Researcher: The target is Fis, a bacterial DNA-binding protein. Its sequence is MFDQSMTSEALTVTTVTAQDQITQKPLRDSVKASLKNYLGQLNGQEVNDLYELVLAEVEQPLLDMIMQHTRGNQTKAANMMGINRGTLRKKLKKYGMN

The site is a largely helical surface with adjoining loops. Our starting nanobody is QVQLQESGGGVVGPGGSLRLACAFSGRSFELLTMAWFRQTPGEERDFVAAISMTGRRTSYGDFVEGRFTITRDNAKNTVNLQMNFLKPEDTADYYCAAERKTISQPPQYYWGQGTQVTVSS

Here is the predicted structure of the unmutated complex.
């Protein structure tokens, strides 16, 4: 986080320990749990781009798994996701997935 | 491998302008918060400006007083700092910085090599 309050000691990295679950929890509950921990550990730090940060956390594994499932077939992947191929290509580029 | 390379520094008279550029090489530039810092010898780095991942939010150090503008171009993987009405006090090495953060892991920080700006009387 870059702002005027950042002096030599202000760049504090907080280690977040997430509880990994191997059972089938609803995805929305996992997102809430991660956000609850994140928000609770901010200690007054300003947060920007939270919408984009959360979106990226979901989009990356979605794209990763669907591209694996379709063995790289972008047409099939786009069809499965319900988006056009152009949109899929832009998202893949956004996350460095080609 | 992440690299930041600054350019555009130089010597200018008081009241002049310079445009700094920072070129990013690496993956997922669109997921980085970008910033400029400056440093004079023997001093700690001062915050100059920052721009959010989408470019929708910017912030500036108090000393900027509306004279500098940070922008980013995610298609070209660049960040720019337009510096107007330069003062001798703006003389420093200017550094590009990047922050990659996620919800569940500590942020990662990257720094460029710096570009010198000299404002002479």
């Amino acid at each position: 986080m870059f702002d005027q309050s950042m002096t030599s000691e202000a760049l504090t990295v907080t280690t977040v320990t997430a509880q990994d679950q191997i059972t089938q929890k609803p995805l929305r509950d996992s997102v809430k749990a991660s956000l609850k921990n994140y928000l609770g550990q901010l200690n007054g730090q300003e947060v920007n781009d939270l919408y984009e940060l959360v979106l990226a956390e979901v989009e990356q594994p979605l794209l990763d798994m669907i591209m694996q499932h379709t063995r790289g077939n972008q047409t099939k992947a786009a069809n499965m996701m319900g988006i056009n191929r152009g949109t899929l290509r832009k998202k893949l580029k956004k996350y460095g997935m080609n | 491998q992440v690299q930041l390379q600054e350019s555009g520094g130089g010597v200018v008279g008081p009241g002049g302008s310079l445009r700094l550029a920072c070129a990013f090489s690496g993956r997922s530039f669109e997921l980085l918060t970008m910033a400029w810092f400056r440093q004079t010898p023997g001093e700690e780095r001062d915050f100059v400006a920052a721009i959010s991942m989408t470019g929708r939010r910017t912030s500036y150090g108090d000393f900027v007083e509306g004279r500098f503008t940070i922008t980013r171009d995610n298609a070209k993987n660049t960040v720019n700092l337009q510096m107007n009405f330069l003062k001798p006090e703006d003389t420093a090495d200017y550094y590009c910085a990047a922050e990659r953060k996620t919800i569940s892991q500590p942020p990662q920080y990257y720094w460029g090599q710096g570009t010198q700006v000299t404002v002479s009387s």

Modeller: Every structure and effect here is predicted; none comes from measurement. Numbering runs sequentially along each chain, with no antibody scheme. Mutations are always in the nanobody, and each mutant is built on the best design so far and compared with it.

Researcher: In CDR2, Met53 lies against Fis Asp49 and Glu52, and its backbone hydrogen-bonds to Asp49. Is the interaction likely to be reinforced by threonine in place of Met53?

Modeller: No, likely undermined, so methionine stays. No reliable pose emerges. Short, branched threonine may lack the reach to cover those residues.

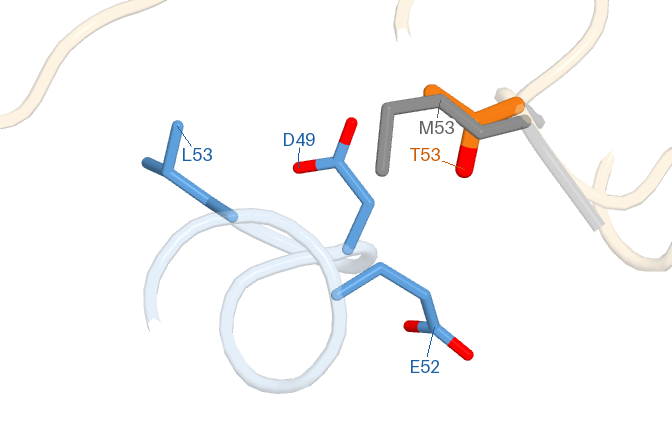
Threonine in place of Met53 near Fis Asp49 and Glu52, with the old side chain gray, the new orange and target residues blue. Each close-up shows one of several predicted models, with close polar atoms joined by dashes; only those that persist from model to model count as bonds in the text.

Researcher: Thr54 in CDR2 grazes Fis Asp49 and Glu52, while Glu99 in CDR3 contacts the target's Phe2 and hydrogen-bonds to its Met1 backbone. Should histidine in place of Thr54, with tyrosine in place of Glu99, go into affinity maturation?

Modeller: No; predicted binding falls sharply. The placement becomes uncertain, and either larger side chain could be responsible.

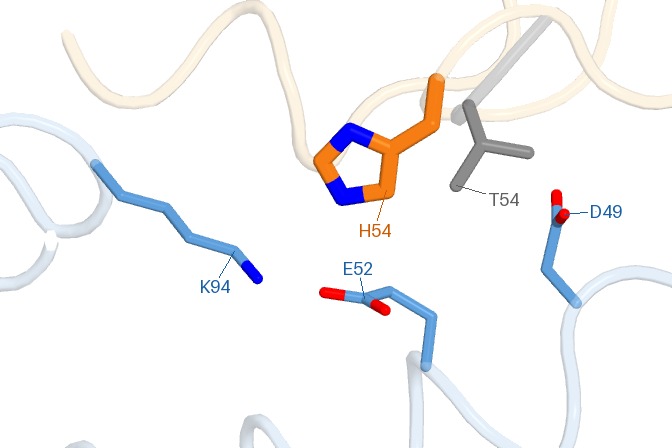
Histidine in place of Thr54, overlaid on the earlier pose near Fis Asp49 and Glu52.

Researcher: Back at the Asp49 and Glu52 patch of Fis, what does tyrosine in place of Met53 do?

Modeller: It greatly weakens predicted binding, leaving no dependable pose. A rigid ring probably cannot settle where flexible methionine does.

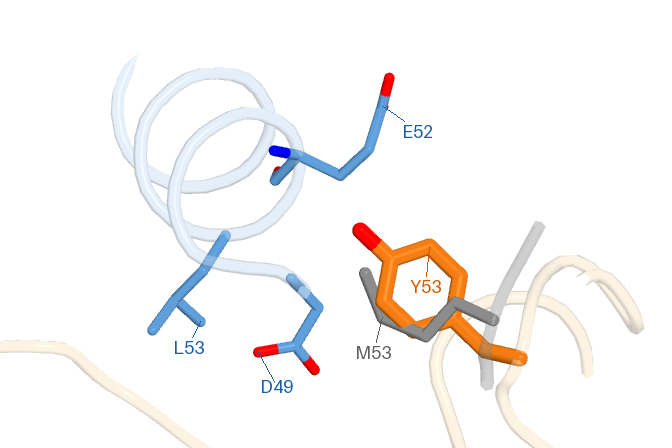
Tyrosine in place of Met53, beside Fis Asp49, Glu52 and Leu53.

Researcher: Ala50 in CDR2 touches Fis Phe2. Rate valine in place of Ala50 as positive, negative or null for affinity.

Modeller: Null, most likely, so alanine stays. Valine makes no consistent target contact, suggesting that this touch on Phe2 contributes little.

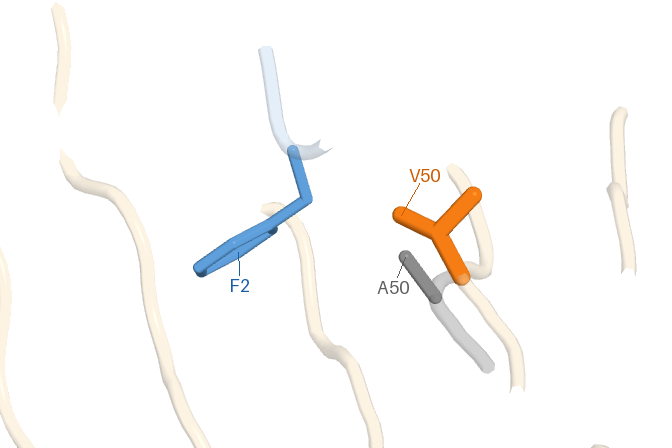
Valine in place of Ala50, with Fis Phe2.

Researcher: Arg57 in CDR2 forms a salt bridge with Fis Glu46 and a hydrogen bond to Asn48. Ser104 in CDR3 brushes the target's Val16 and Glu57. If I introduce histidine in place of Arg57 and glycine in place of Ser104, does binding go down?

Modeller: No, it is predicted to go up, and both carry forward. Histidine loses the salt bridge but rests against Asn48 and still hydrogen-bonds to it; glycine has no stable contact. The nanobody's Thr54 gains hydrogen bonds to Fis Asp49, and its Leu31 reaches Fis Ala56. CDR2 may sit more snugly, though neither mutation can be credited alone.

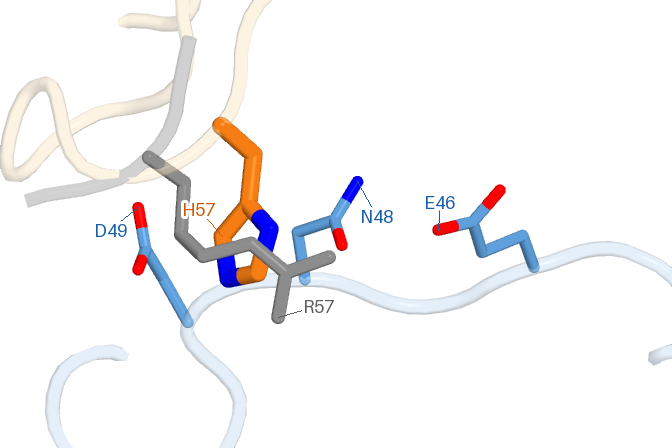
Histidine in place of Arg57, near Fis Glu46, Asn48 and Asp49.

Researcher: Leu31 in CDR1 now nestles against Fis Ala56 and Tyr95. Does tyrosine in place of Leu31 sacrifice binding strength?

Modeller: Yes, heavily, in the prediction, so leucine stays. No convincing pose remains; the ring may be too bulky here.

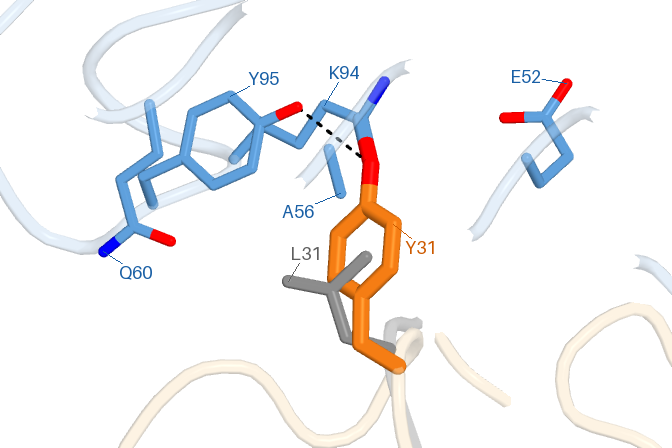
Tyrosine in place of Leu31, near Fis Ala56, Lys94 and Tyr95.

Researcher: Glu30 in CDR1 skims Fis Lys94, and Ser52 in CDR2 hydrogen-bonds to Fis Asp49. Is the interaction likely to be reinforced by arginine in place of Glu30 plus glycine in place of Ser52?

Modeller: No, likely undermined, and we keep neither. Arginine lies against Lys94, glycine hardly meets Asp49, and the nanobody's Leu31 leaves Fis Ala56. Losing serine's hydroxyl or pairing positive charges could each explain it.

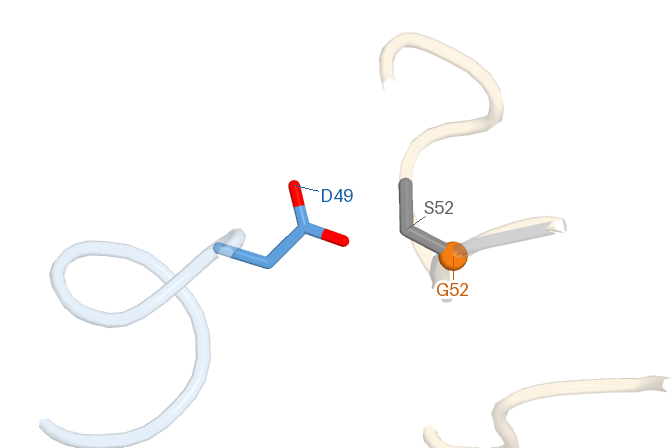
Glycine in place of Ser52 near Fis Asp49, with the old binder overlaid on the new pose.

Researcher: Ile103 in CDR3 sits among Fis Ser34, Tyr38, Leu53, Val54 and Glu57, with a backbone hydrogen bond to that glutamate. Should threonine in place of Ile103 go into maturation?

Modeller: No; it seems to undermine predicted binding severely, and the pose is unresolved. Threonine is similarly branched but smaller and polar, probably a poor filling for this largely hydrophobic pocket.

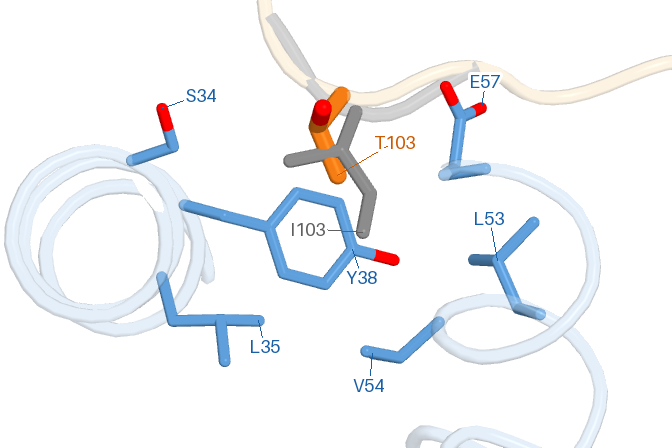
Threonine in place of Ile103, overlaid on the earlier pose near Fis Tyr38, Leu53 and Val54.

Researcher: What does arginine in place of Ile103 do in that pocket, alongside tyrosine in place of Arg56, a CDR2 residue just touching Fis Asp49?

Modeller: The pair weakens predicted binding drastically, with no trustworthy pose. Burying a charge is plausibly costly, but the tyrosine may share the blame.

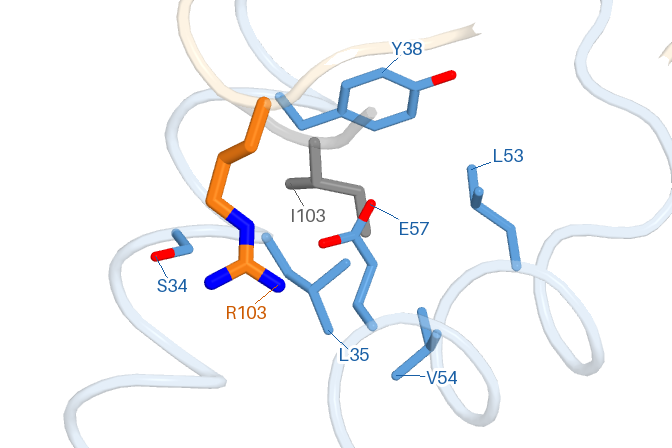
Arginine in place of Ile103, overlaid on the earlier pose near Fis Tyr38, Leu53 and Glu57.

Researcher: Arg27 in CDR1 only brushes Fis Gln60, Tyr95 and Gly96; Thr102 in CDR3 grazes Fis Glu57. Rate tryptophan in place of Arg27 together with arginine in place of Thr102.

Modeller: Positive, most likely; this becomes the best design so far. Tryptophan lies against Tyr95 and Gly96, and arginine forms a salt bridge with Glu57. The nanobody's Arg100 gains a hydrogen bond to Gln60, though its Leu31 leaves Fis Ala56. Both the broad ring and the complementary charge could help.

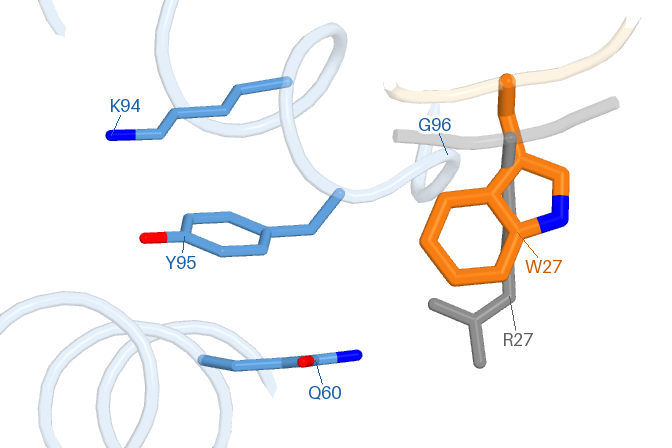
Tryptophan in place of Arg27, near Fis Tyr95 and Gly96.

Researcher: Returning to the pocket by Fis Tyr38, if I introduce leucine in place of Ile103, does binding go down?

Modeller: Yes, it is expected to drop, so isoleucine stays. Leucine keeps most contacts, trading Fis Ser34 for Leu35, but the nanobody's Thr54 loses its packing and backbone hydrogen bond with Fis Asp49. Shape apparently matters as well as hydrophobicity.

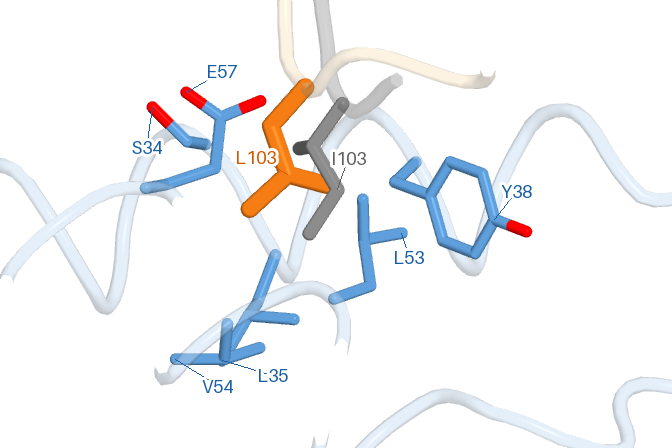
Leucine in place of Ile103, among Fis Leu35, Tyr38, Leu53 and Val54.

Researcher: Leu31 still rests on Fis Tyr95. Does phenylalanine in place of Leu31 sacrifice strength?

Modeller: Yes, predicted strength suffers, and leucine remains. The ring reaches Fis Ala56, Lys94 and Tyr95, but the pose moves, breaking hydrogen bonds from the nanobody's Ser28 and Arg100. As with tyrosine, bulk seems to be the trouble.

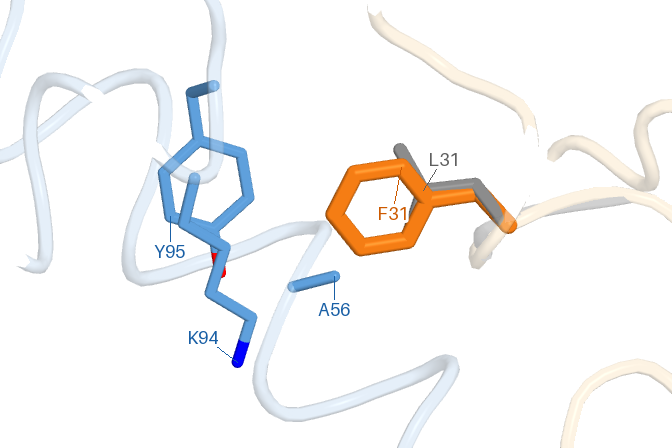
Phenylalanine in place of Leu31 near Fis Ala56, Lys94 and Tyr95, with the old binder overlaid on the new pose.

Researcher: Ser28 in CDR1 hydrogen-bonds to the backbone of Fis Lys94. Is the interaction likely to be reinforced by glycine in place of Ser28?

Modeller: Yes, likely reinforced, and glycine is kept. Its own backbone now bonds to that of Lys94, perhaps because the loop can approach more closely. However, the nanobody's Arg100 and Arg102 lose their bonds to Fis Gln60 and Glu57, so contacts only partly explain the gain.

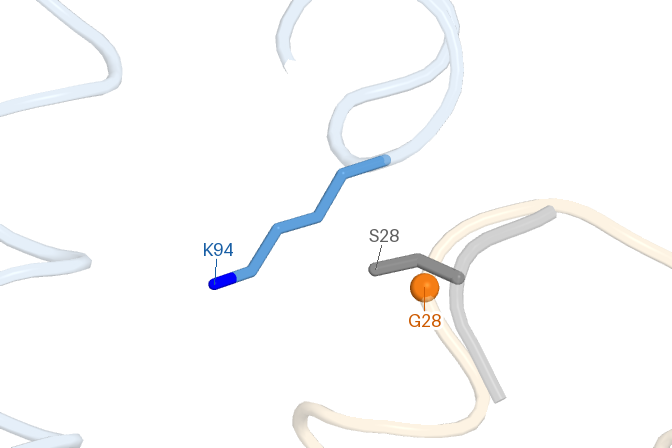
Glycine in place of Ser28, beside Fis Lys94.

Researcher: Gly28 holds that backbone bond, and Arg102 now only skims Fis Tyr38 and Glu57. Should glutamine in place of Gly28, with aspartate in place of Arg102, go into maturation?

Modeller: No; predicted binding is much poorer. Glutamine hydrogen-bonds to Fis Gln60 and touches Tyr95, but the backbone bond goes, and aspartate sits near the likewise negative Glu57. Repulsion is a plausible cause, though not isolated.

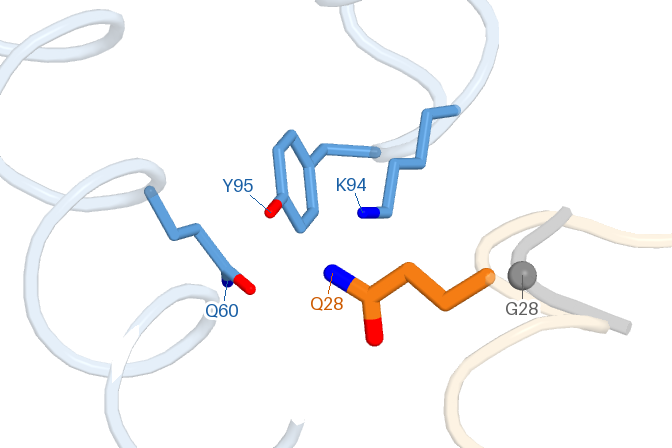
Glutamine in place of Gly28, near Fis Gln60, Lys94 and Tyr95.

Researcher: Trp27 covers Fis Tyr95 and Gly96, while Met53 lies on Fis Asp49 and Glu52. What does arginine in place of Trp27 do, combined with lysine in place of Met53?

Modeller: It markedly weakens predicted binding. Arginine retains only Gly96, and lysine only Asp49. The nanobody shifts, picking up Fis Phe2 while its Thr54 lets go of Asp49. Nearby acids evidently don't guarantee that lysine helps, though either mutation could cause the loss.

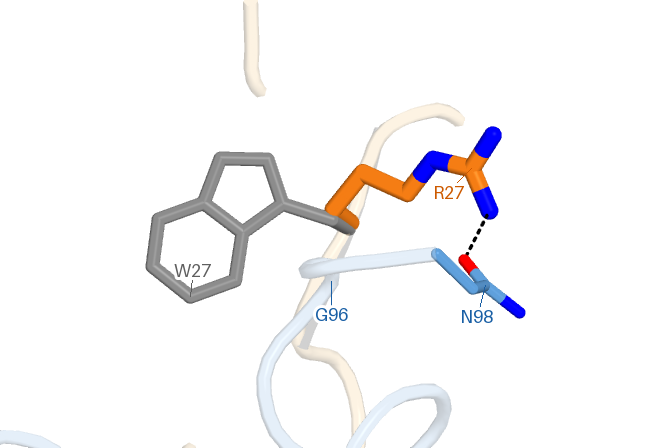
Arginine in place of Trp27 near Fis Gly96 and Asn98, with the old binder overlaid on the new pose.

Researcher: Leu32 in CDR1 has no lasting contact with Fis. Rate valine in place of Leu32.

Modeller: Positive, most likely, and it carries forward. Valine makes no lasting contact either, yet the nanobody's Arg100 regains its hydrogen bond to Fis Gln60, and Arg102 its salt bridge with Fis Glu57. The smaller side chain may indirectly help CDR3 settle.

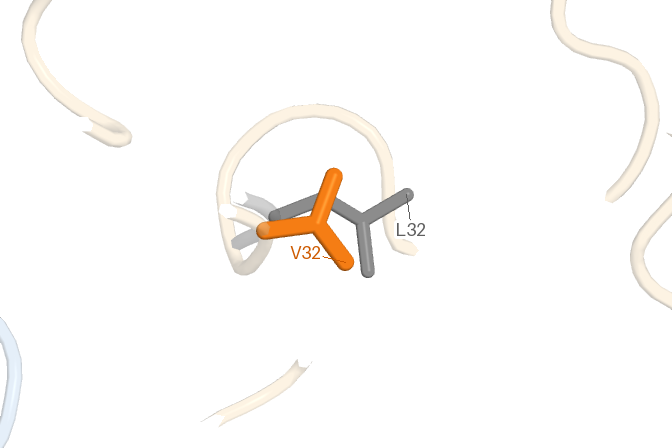
Valine in place of Leu32, with the old binder overlaid on the new pose and no target residue close enough to draw.

Researcher: Given that CDR3 hydrogen bond to Fis Gln60, if I introduce leucine in place of Arg100, does binding go down?

Modeller: Yes, predicted binding drops, so arginine stays. Leucine cannot make that bond, and the nanobody's Arg102 and Ile103 lose their bonds to Fis Glu57. Arg100 may steady the whole loop.

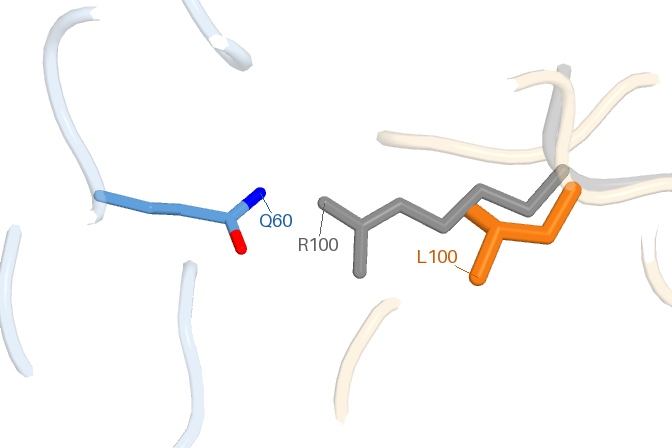
Leucine in place of Arg100, with Fis Gln60.

Researcher: Ser52 hydrogen-bonds to Fis Asp49, as Arg100 does to Gln60. Does leucine in place of Ser52, with methionine in place of Arg100, sacrifice strength?

Modeller: Yes, a great deal, by prediction. Leucine touches Fis Asn48 and Asp49, while methionine finds no stable partner. The pose slips: the nanobody's Lys101 gains a salt bridge with Asp49, but Met53 and Thr54 lose their hydrogen bonds to it. Removing either polar side chain could contribute.

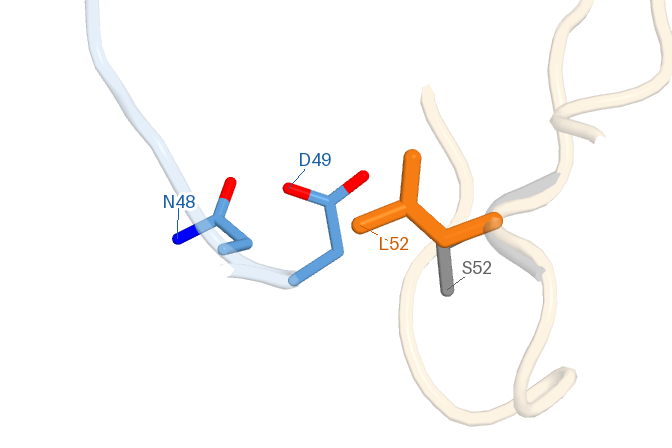
Leucine in place of Ser52 near Fis Asn48 and Asp49, with the old binder overlaid on the new pose.

Researcher: Opposite Fis Gln60 again, is the interaction likely to be reinforced by histidine in place of Arg100?

Modeller: No, likely undermined. Histidine holds no consistent contact, and the same bonds to Fis Glu57 vanish as with leucine. Polarity without arginine's reach or charge seems insufficient.

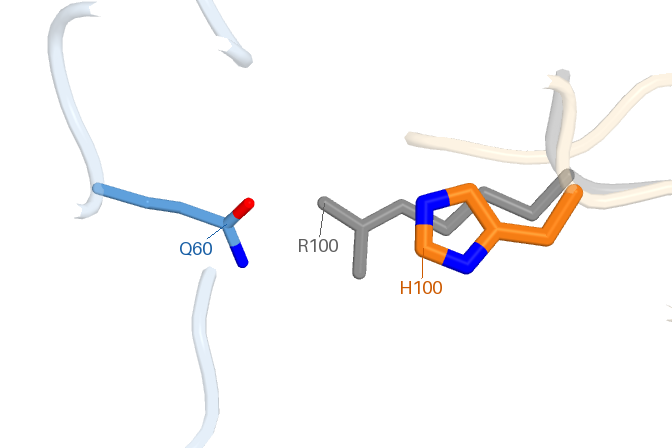
Histidine in place of Arg100, with Fis Gln60.

Researcher: Which design comes out best overall?

Modeller: The one carrying Trp27, Gly28, Val32, His57, Arg102 and Gly104. It is predicted to bind far better than the start, with a confidently modelled interface: QVQLQESGGGVVGPGGSLRLACAFSGWGFELVTMAWFRQTPGEERDFVAAISMTGRHTSYGDFVEGRFTITRDNAKNTVNLQMNFLKPEDTADYYCAAERKRIGQPPQYYWGQGTQVTVSS

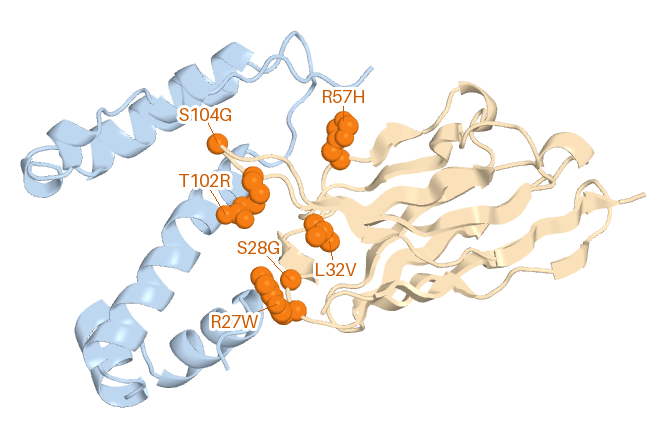
The final complex, with Fis pale blue, the nanobody pale orange and side chains that differ from the start as orange spheres.

Researcher: What does Fis want from a binder?

Modeller: The predictions favor isoleucine at nanobody position 103, filling the pocket around Fis Tyr38, Leu53 and Val54. Beside it, they favor arginines at 100 and 102, reaching Fis Gln60 and Glu57. In CDR2, the hydroxyl-bearing Ser52 and Thr54 flank a flexible Met53 to grip Fis Asp49, while His57 meets Fis Asn48. In CDR1, they favor broad Trp27 and nonaromatic Leu31 against Fis Tyr95, with glycine at 28 and valine behind the interface at 32.

They disfavor rings at 31, replacing Met53 or Arg100, and polar or differently branched residues at 103. Mutants that put an acid beside Fis Glu57 or remove Ser52's hydroxyl also fare poorly, although only paired mutations support those cautions.